Q: What is the target, and where does the binder sit?

A: It is a HopJ type III effector protein from Marinobacter. A minibinder is modelled against its strands and neighboring loops, with the binder's tail reaching a group of target helices.

Q: The target sequence is: MNVNDALRIHLASLDGGHGDFGDTLALVERHFTYQPTGFHNGPEFNAAGENMGSCKVFGIAQYCSLNEADTLKLFAQHYQQVLDNPADESHANIRQFISTGWSGIRFENAPLRLRETPPEPDTREGTHS

The starting binder is: MLEEFEELMEWLKKQDPAYRRRVVKELREAVWPYFPPLSSAEAREIYDRMVRQLHRLDPRPDV

Co-folded model of the target and the binder:
């Protein structure tokens, strides 16, 4: 299954109230090798290796040309926490993306490289979250 | 200009943490719109150095 179809199925699952952020990270790991990089989100800067979940979400969403609303859905329960707590300062990347969207996102290097084959079952596949 | 910014960063390190955080937040907002990332490699390098210094003073954890 190509990554675009897999992402569409995952988004539909999230819309139905199933799945969580761990499933988003597993999807990224199944299709991509993560390459730590610095990235900017409007005025927010993230160093290489920091906020790896945000880096991966923006990486796969950009690769698949998701709109801003669908990109936010990939944060799952963390996006809901932002919506439920509008005065809080947690989850700076989610809050900033709501404000500036794709226009504020810049990767210093490519965050994701597409895999030729899925990870082997006996590897550290999909367990990182 | 960059030397003046670096002097400001050294001065901020000596300030009250709450005051430093407020100033860093204001500097982030002021700096971001003036250095478009793709205008030139030199401008982008200057911008990236400045935002790394601000980040060092006030890291923003997330997922």
């Amino acid at each position: 299954m190509n990554v675009n179809d897999a992402l569409r199925i995952h988004l539909a699952s999230l819309d139905g109230g199933h799945g969580d952020f761990g499933d988003t990270l597993a999807l990224v790991e199944r299709h991509f090798t993560y390459q730590p990089t610095g990235f900017h989100n409007g005025p927010e800067f993230n160093a290489a290796g920091e906020n790896m979940g945000s880096c991966k979400v923006f990486g796969i969403a950009q690769y698949c040309s998701l709109n801003e609303a669908d990109t936010l859905k990939l944060f799952a329960q963390h996006y809901q926490q932002v919506l439920d707590n509008p005065a809080d300062e947690s989850h700076a990347n989610i809050r900033q993306f709501i404000s500036t969207g794709w226009s504020g996102i810049r990767f210093e290097n490519a965050p994701l490289r597409l895999r030729e084959t899925p990870p082997e079952p006996d590897t550290r596949e999909g367990t990182h979250s | 200009m960059l030397e003046e910014f670096e002097e400001l960063m050294e001065w901020l390190k000596k300030q009250d943490p709450a005051y430093r955080r407020r100033v860093v937040k204001e500097l982030r907002e002021a700096v971001w719109p003036y250095f478009p990332p793709l205008s030139s490699a030199e401008a982008r390098e200057i911008y990236d150095r400045m935002v790394r210094q601000l980040h060092r003073l006030d890291p923003r954890p997330d997922v």

What kind of evidence is there?

A: All structures and outcomes here are computed predictions, untested by experiment.

Q: The starting binder is the incumbent, the best design so far. What about R52K+R60M+V63A? Binder Arg52 touches target Phe45 and Glu108, Arg60 touches target Glu44, Asn51 and Ala92, and Val63 packs against target Phe21, Phe75 and His78.

A: The combination is predicted to be strongly deleterious. No reliable bound arrangement emerges. Losing a salt bridge and shrinking a hydrophobic side chain could both contribute.

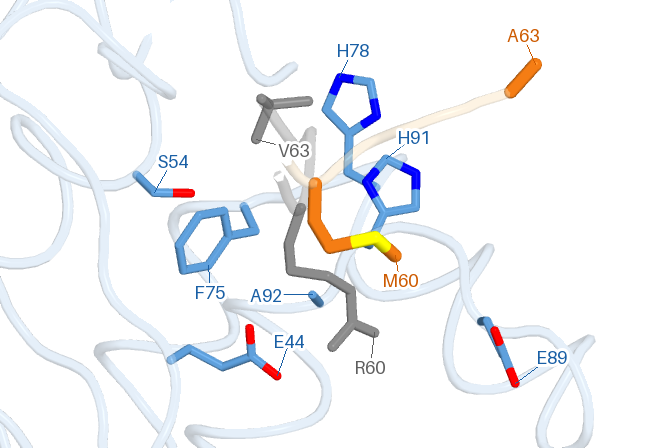
R60M+V63A laid onto the earlier pose near target Glu44, Phe75 and His78, with old side chains gray, new ones orange and target residues blue. Only one of the repeated predictions is pictured each time, with dashes for its possible hydrogen bonds; the description keeps to bonds found in a majority of the models.

Q: What does R52N do? The arginine lies against target Phe45 and forms a salt bridge with Glu108.

A: It is predicted to weaken binding. Asparagine still meets Phe45, and binder His55 gains packing against target Glu50, but the salt bridge disappears, which probably explains the cost.

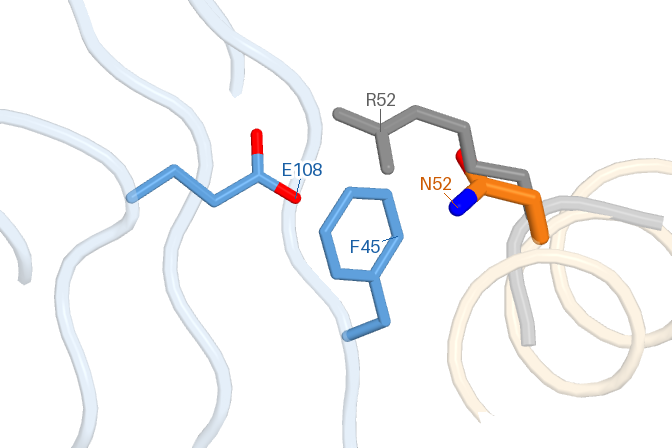
R52N beside target Phe45 and Glu108.

Q: And R52E+R60E+D62N? The arginines pair with target Glu108 and Glu44, while binder Asp62 hydrogen-bonds to target Asn51, His91 and the backbone of Ala92 and Asn93.

A: This design badly underperforms in silico and cannot be placed with confidence. Both salt bridges would become encounters between negative charges, a plausible cause, though D62N may share the blame.

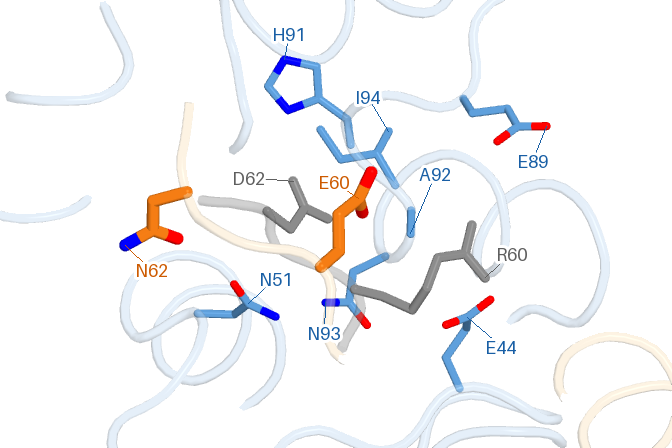
D62N+R60E laid onto the earlier pose near target Glu44, Asn51, His91 and Asn93.

Q: How about E29Q+Y47F+P61I? Binder Glu29 rests on target Pro43, Tyr47 grazes target His40, Gly42 and Arg106, and Pro61 brushes target Asn51 and His91.

A: Together they are predicted to boost binding, and this becomes the incumbent. Gln29 keeps the Pro43 contact, Phe47 grazes His40, and Ile61 packs against target Glu50. Binder Val63 gains target His91, while binder Asp48 loses its hydrogen bond to target His40. Extra tail packing may help, but no single mutation can take the credit.

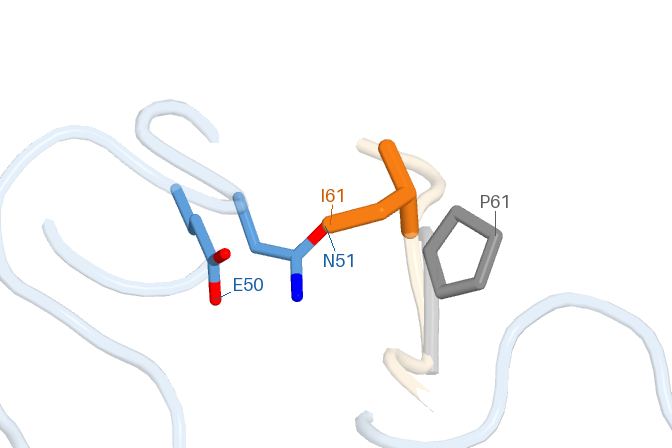
P61I beside target Glu50 and Asn51.

Q: Binder Phe47 makes glancing contact with target His40. What happens with F47T?

A: It is predicted to be very harmful, leaving no dependable complex. That light contact hardly explains it. Perhaps an aromatic ring here supports the binder's own helices in a way small, polar threonine cannot.

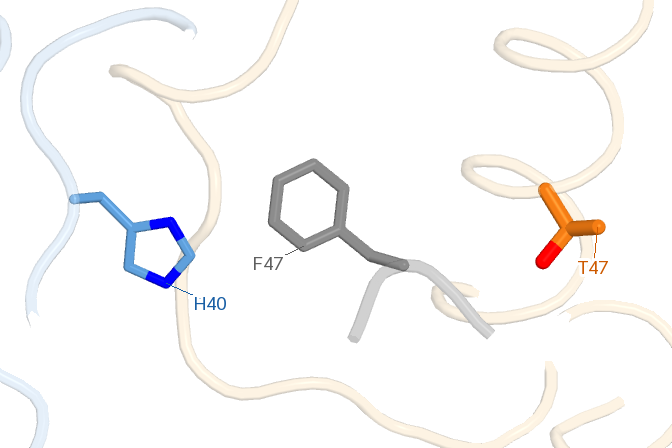
F47T laid onto the earlier pose beside target His40.

Q: What of R28V+I61A+D62Y+V63H? Binder Arg28 touches target Pro43, Ile61 target Glu50, and Asp62 target Asn51 and His91, while Val63 sits among the target's aromatic rings.

A: They are predicted to diminish binding sharply, and the binder's placement is uncertain. Bulky rings at its last two positions may crowd the site, although the other mutations could matter too.

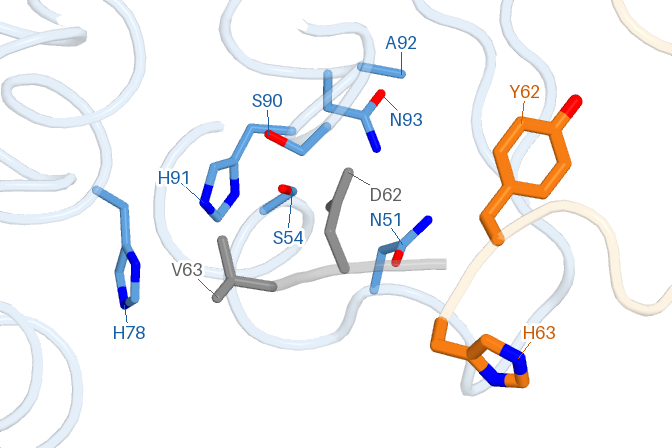
V63H+D62Y laid onto the earlier pose near target Asn51, Ser54, His78 and His91.

Q: And I46T, where the isoleucine has no lasting contact with the target?

A: It outperforms the incumbent in silico and is carried forward. Threonine also stays off the target, but binder Phe35 now packs against target His40, and binder Asp48 regains its hydrogen bond there. The effect seems indirect, perhaps a shift in helix packing.

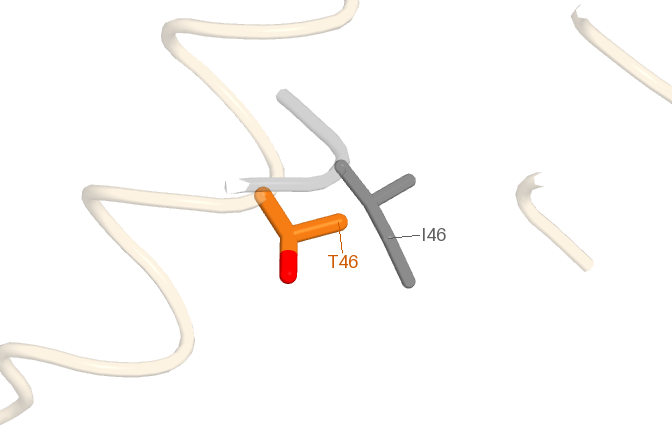
I46T, with no target residue close enough to draw.

Q: What about Q53M+I61K+V63A? Binder Gln53 stays off the target, Ile61 leans on target Glu50, and Val63 nestles against target Phe21, Phe75, His78 and His91.

A: This is predicted to weaken binding greatly. None of the new residues holds a steady contact, and binder Arg60 loses its backbone bond to target Asn51. Alanine may be too small to anchor the tail, though its effect is not isolated.

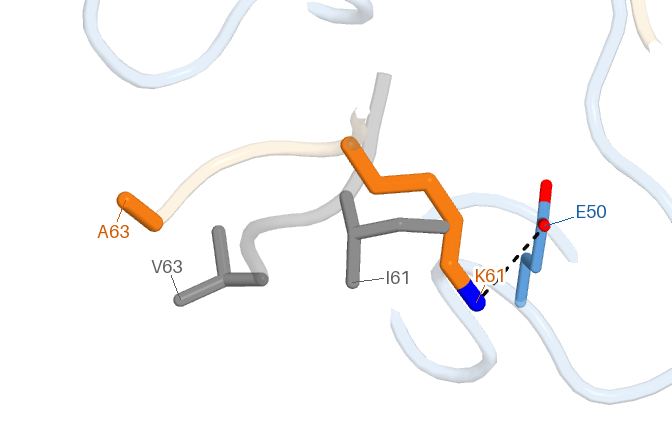
V63A+I61K near target Glu50, with the old binder laid onto the new pose.

Q: How does D16E+P33D+V51A+D58E fare? Of these, only Val51 steadily touches the target, at His40 and Phe45.

A: The set is predicted to be beneficial and gives the new incumbent. Ala51 just skims target His40, Pro43 and Phe45. Binder Phe47 gains target Pro43, Phe35 leaves target His40 and Arg106, and Asp48 no longer sits near the like charge of target Glu108. Less repulsion might help, as might removing a helical proline, but the effects cannot be separated.

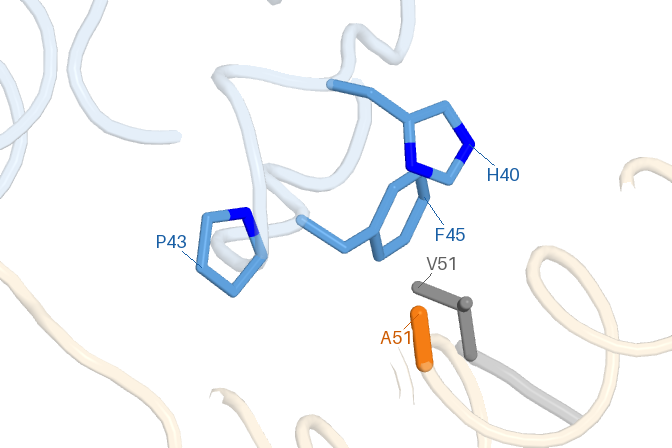
V51A beside target His40, Pro43 and Phe45.

Q: And W32H+L38S+H55N+I61R? Binder Trp32 covers target Gly42, Pro43 and Thr100, Leu38 meets target Ser103, His55 meets target Phe45 and Glu50, and Ile61 also touches Glu50.

A: The design underperforms by a wide margin in silico, with no trustworthy placement. Losing tryptophan's broad packing surface is one possible cause among several.

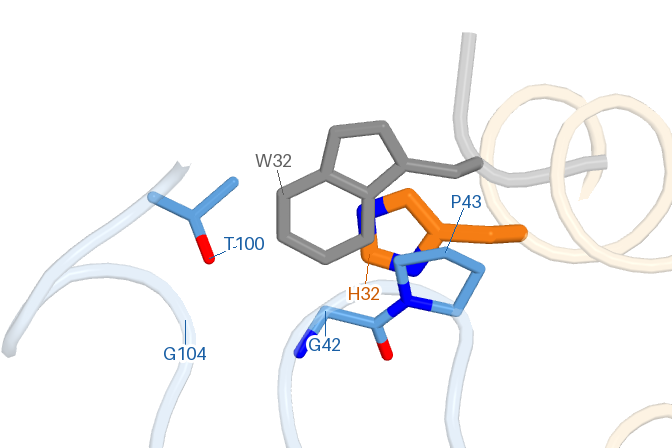
W32H near target Gly42, Pro43, Thr100 and Gly104.

Q: What does D48L do? The aspartate hydrogen-bonds to target His40 and forms a salt bridge with target Arg106.

A: It is predicted to be highly deleterious. Leucine lies against target Phe45 but makes neither polar interaction, and binder Arg28 loses a salt bridge to target Glu44. New packing elsewhere against His40 and Arg106 apparently cannot compensate.

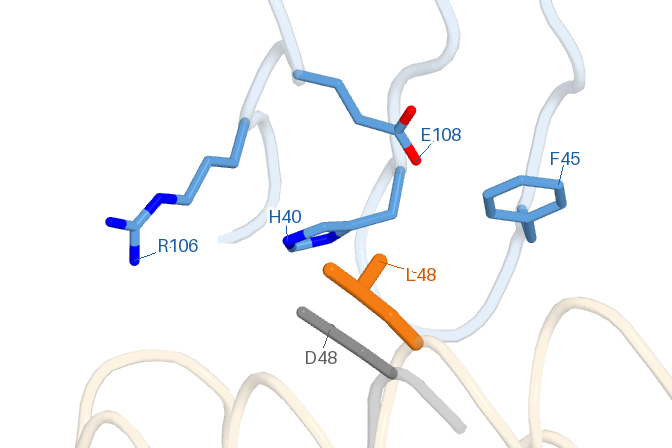
D48L among target His40, Phe45, Arg106 and Glu108.

Q: How about R28Y+R44W+D48S+V63L? Binder Arg28 pairs with target Glu44, Arg44 lies against target Arg106, Asp48 holds target His40 and Arg106, and Val63 occupies the aromatic pocket.

A: These are predicted to be severely harmful, and no convincing complex forms. Two salt bridges would go, and leucine may fit the pocket differently, so the blame cannot be assigned.

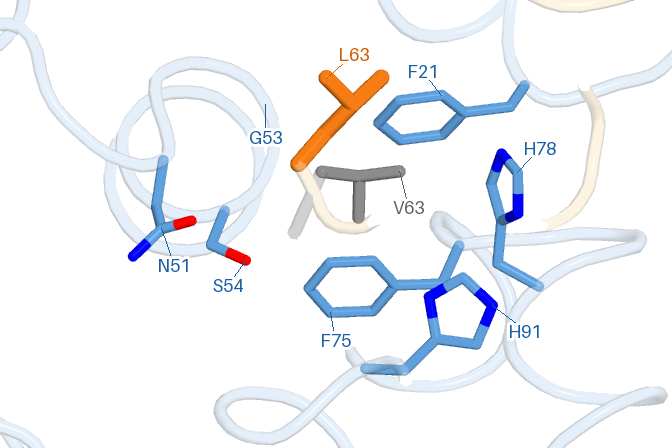
V63L near target Phe21, Phe75, His78 and His91.

Q: What of M9L+A18E+K25L+I61K? Binder Met9 and Ala18 lack steady contacts, Lys25 pairs with target Glu89, and Ile61 touches target Glu50.

A: The set is predicted to be neutral, so the incumbent stays. Leu25 grazes target Glu44, Lys61 brushes target Asn51, and binder Asp62 trades a hydrogen bond to target His91 for bonds to Asn93. The old contacts at positions 25 and 61 appear dispensable.

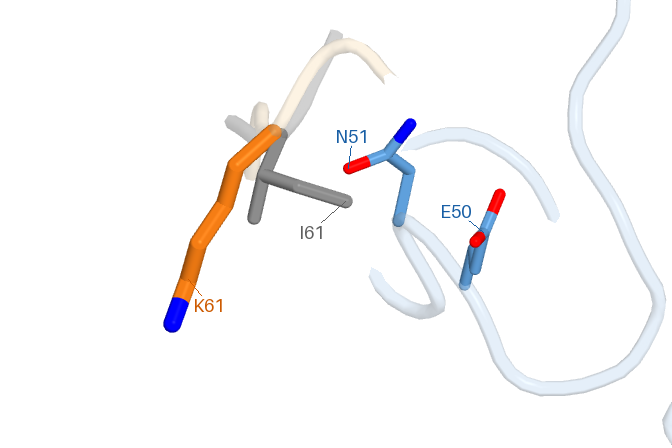
I61K beside target Glu50 and Asn51.

Q: And P36S? This helical proline makes no persistent target contact.

A: It is predicted to be helpful and joins the incumbent. Serine is also clear of the target, while binder His55 gains a hydrogen bond to the backbone of target Phe45 and binder Phe47 leaves target Pro43. A less constrained backbone may let the helices settle differently.

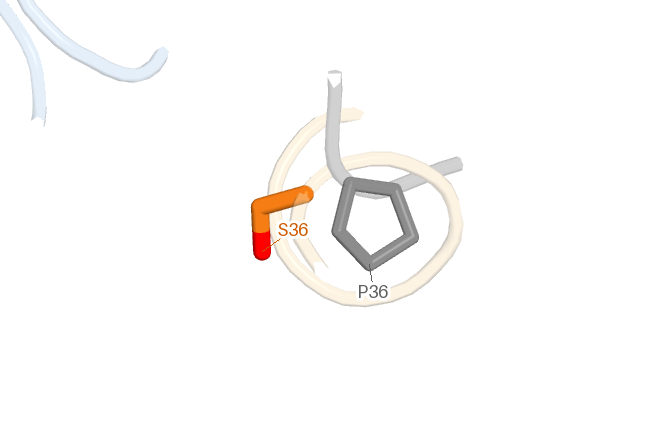
P36S, with no target residue near enough to draw.

Q: What happens with R28Y+R52V+D62Y? The arginines pair with target Glu44 and Glu108, and the aspartate meets target Asn51, His91 and Ala92.

A: They are predicted to diminish binding steeply, leaving the binder's position unresolved. Lost charge pairs and a bulky ring in the tail are both plausible reasons.

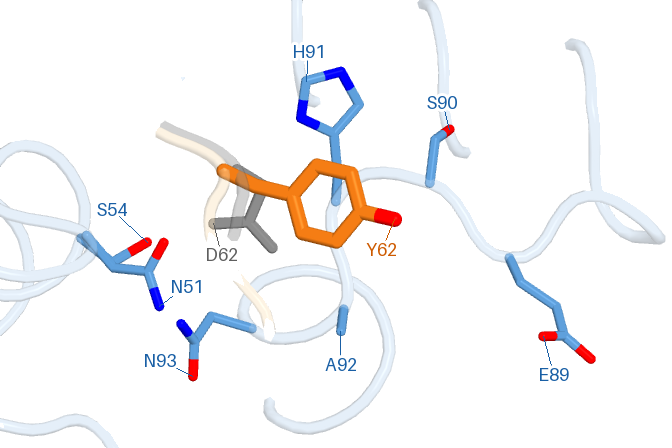
D62Y near target Asn51, His91, Ala92 and Asn93.

Q: How does V63I fare? The valine touches target Phe21, Phe75, His78 and His91, and its backbone bonds to target Ser54.

A: It is predicted to be harmless but brings no gain, so valine stays. Isoleucine keeps those contacts and adds a bond to the Ser54 backbone. The pocket seems to accept a slightly larger branched side chain.

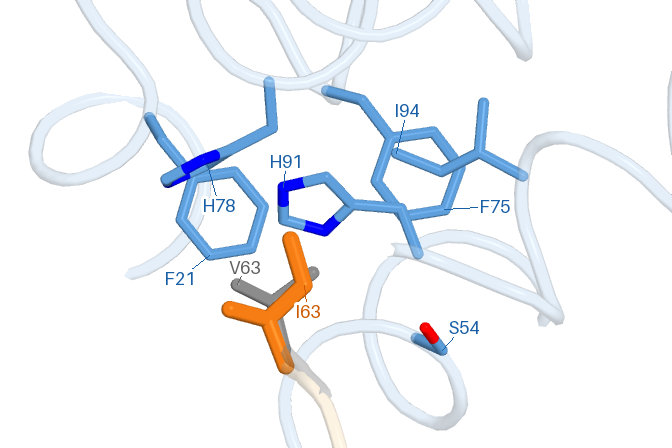
V63I among target Phe21, Ser54, Phe75, His78 and His91.

Q: And R52Y+R60M+D62K? These arginines pair with target Glu108 and Glu44, and the aspartate bonds to target Asn51 and Ala92.

A: This design underperforms heavily in silico. Tyr52 only grazes target Phe45, Met60 rests on target Glu44, Ala92 and Asn93, and Lys62 skims target Asn51. Binder Val63 also loses target Phe21. Packing seems a poor substitute for the lost polar interactions.

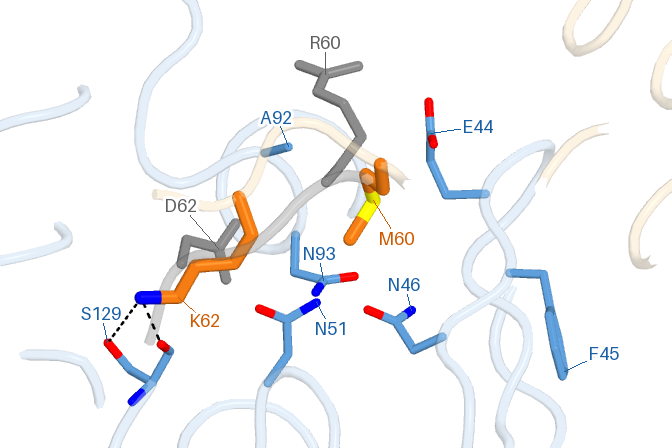
R60M+D62K near target Glu44, Asn51, Ala92 and Asn93.

Q: What does D48L do with binder Ser36 in place? The aspartate still engages target His40 and Arg106.

A: Again it is predicted to be strongly deleterious. Leucine merely brushes His40, and binder Arg28 again loses target Glu44. The repeat suggests that this spot needs the carboxylate's charge and hydrogen bonding.

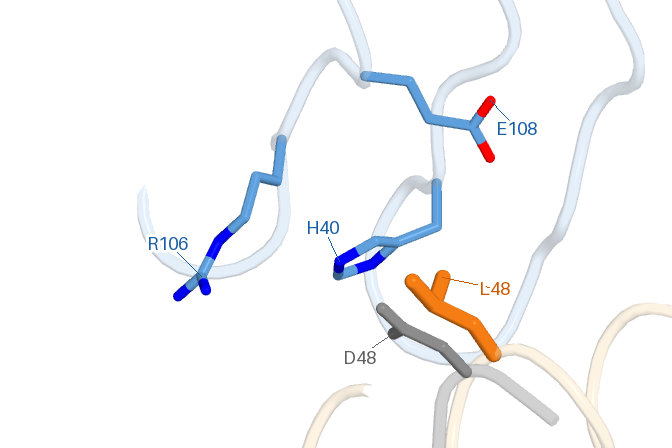
D48L beside target His40, Arg106 and Glu108.

Q: What about F47I+R60V+D62T? Binder Phe47 rests on target His40, Arg60 pairs with target Glu44, and Asp62 meets target Asn51, His91 and Ala92.

A: The combination is predicted to weaken binding markedly. Ile47 has no lasting contact. Val60 and Thr62 keep their backbone bonds to Asn51, but the Glu44 salt bridge and Ala92 bond vanish, and binder Val63 loses target Phe21. A loosened tail and the missing ring may both contribute.

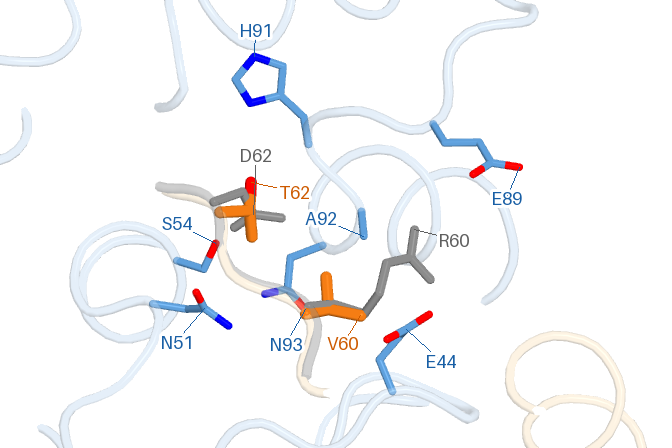
D62T+R60V near target Glu44, Asn51, His91 and Asn93.

Q: Which design is best overall?

A: The one carrying D16E+E29Q+P33D+P36S+I46T+Y47F+V51A+D58E+P61I. It far outperforms the start in silico, with a confidently predicted interface. Its sequence is: MLEEFEELMEWLKKQEPAYRRRVVKELRQAVWDYFSPLSSAEARETFDRMARQLHRLEPRIDV

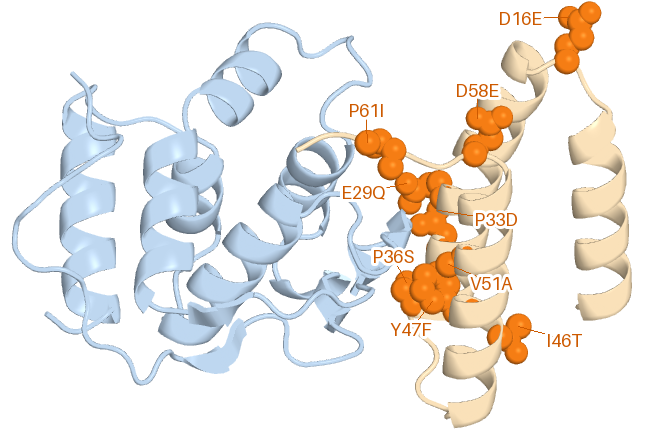
The whole final complex, with the target pale blue, the binder pale orange and side chains that differ from the start as orange spheres.

Q: What does this target want from a binder?

A: The predictions favor matched charges: binder Asp48 against target His40 and Arg106, and binder Arg52 against target Glu108. Binder Arg28 and Arg60 by target Glu44 also look valuable, though that evidence comes from combined mutations. The same caution applies to binder Trp32 over target Pro43, His55 by target Phe45 and Glu50, and Asp62 at the target's His91 loop.

They also favor an aromatic ring at binder position 47, and valine or isoleucine at 63 for the target's aromatic pocket. Positions 25 and 61 seem more forgiving, and predicted gains come from the interface's margins or beyond. The changes to avoid are removing or reversing the central charge pairs, putting a small polar residue at 47 and, probably, shrinking the tail's anchor or crowding it with rings.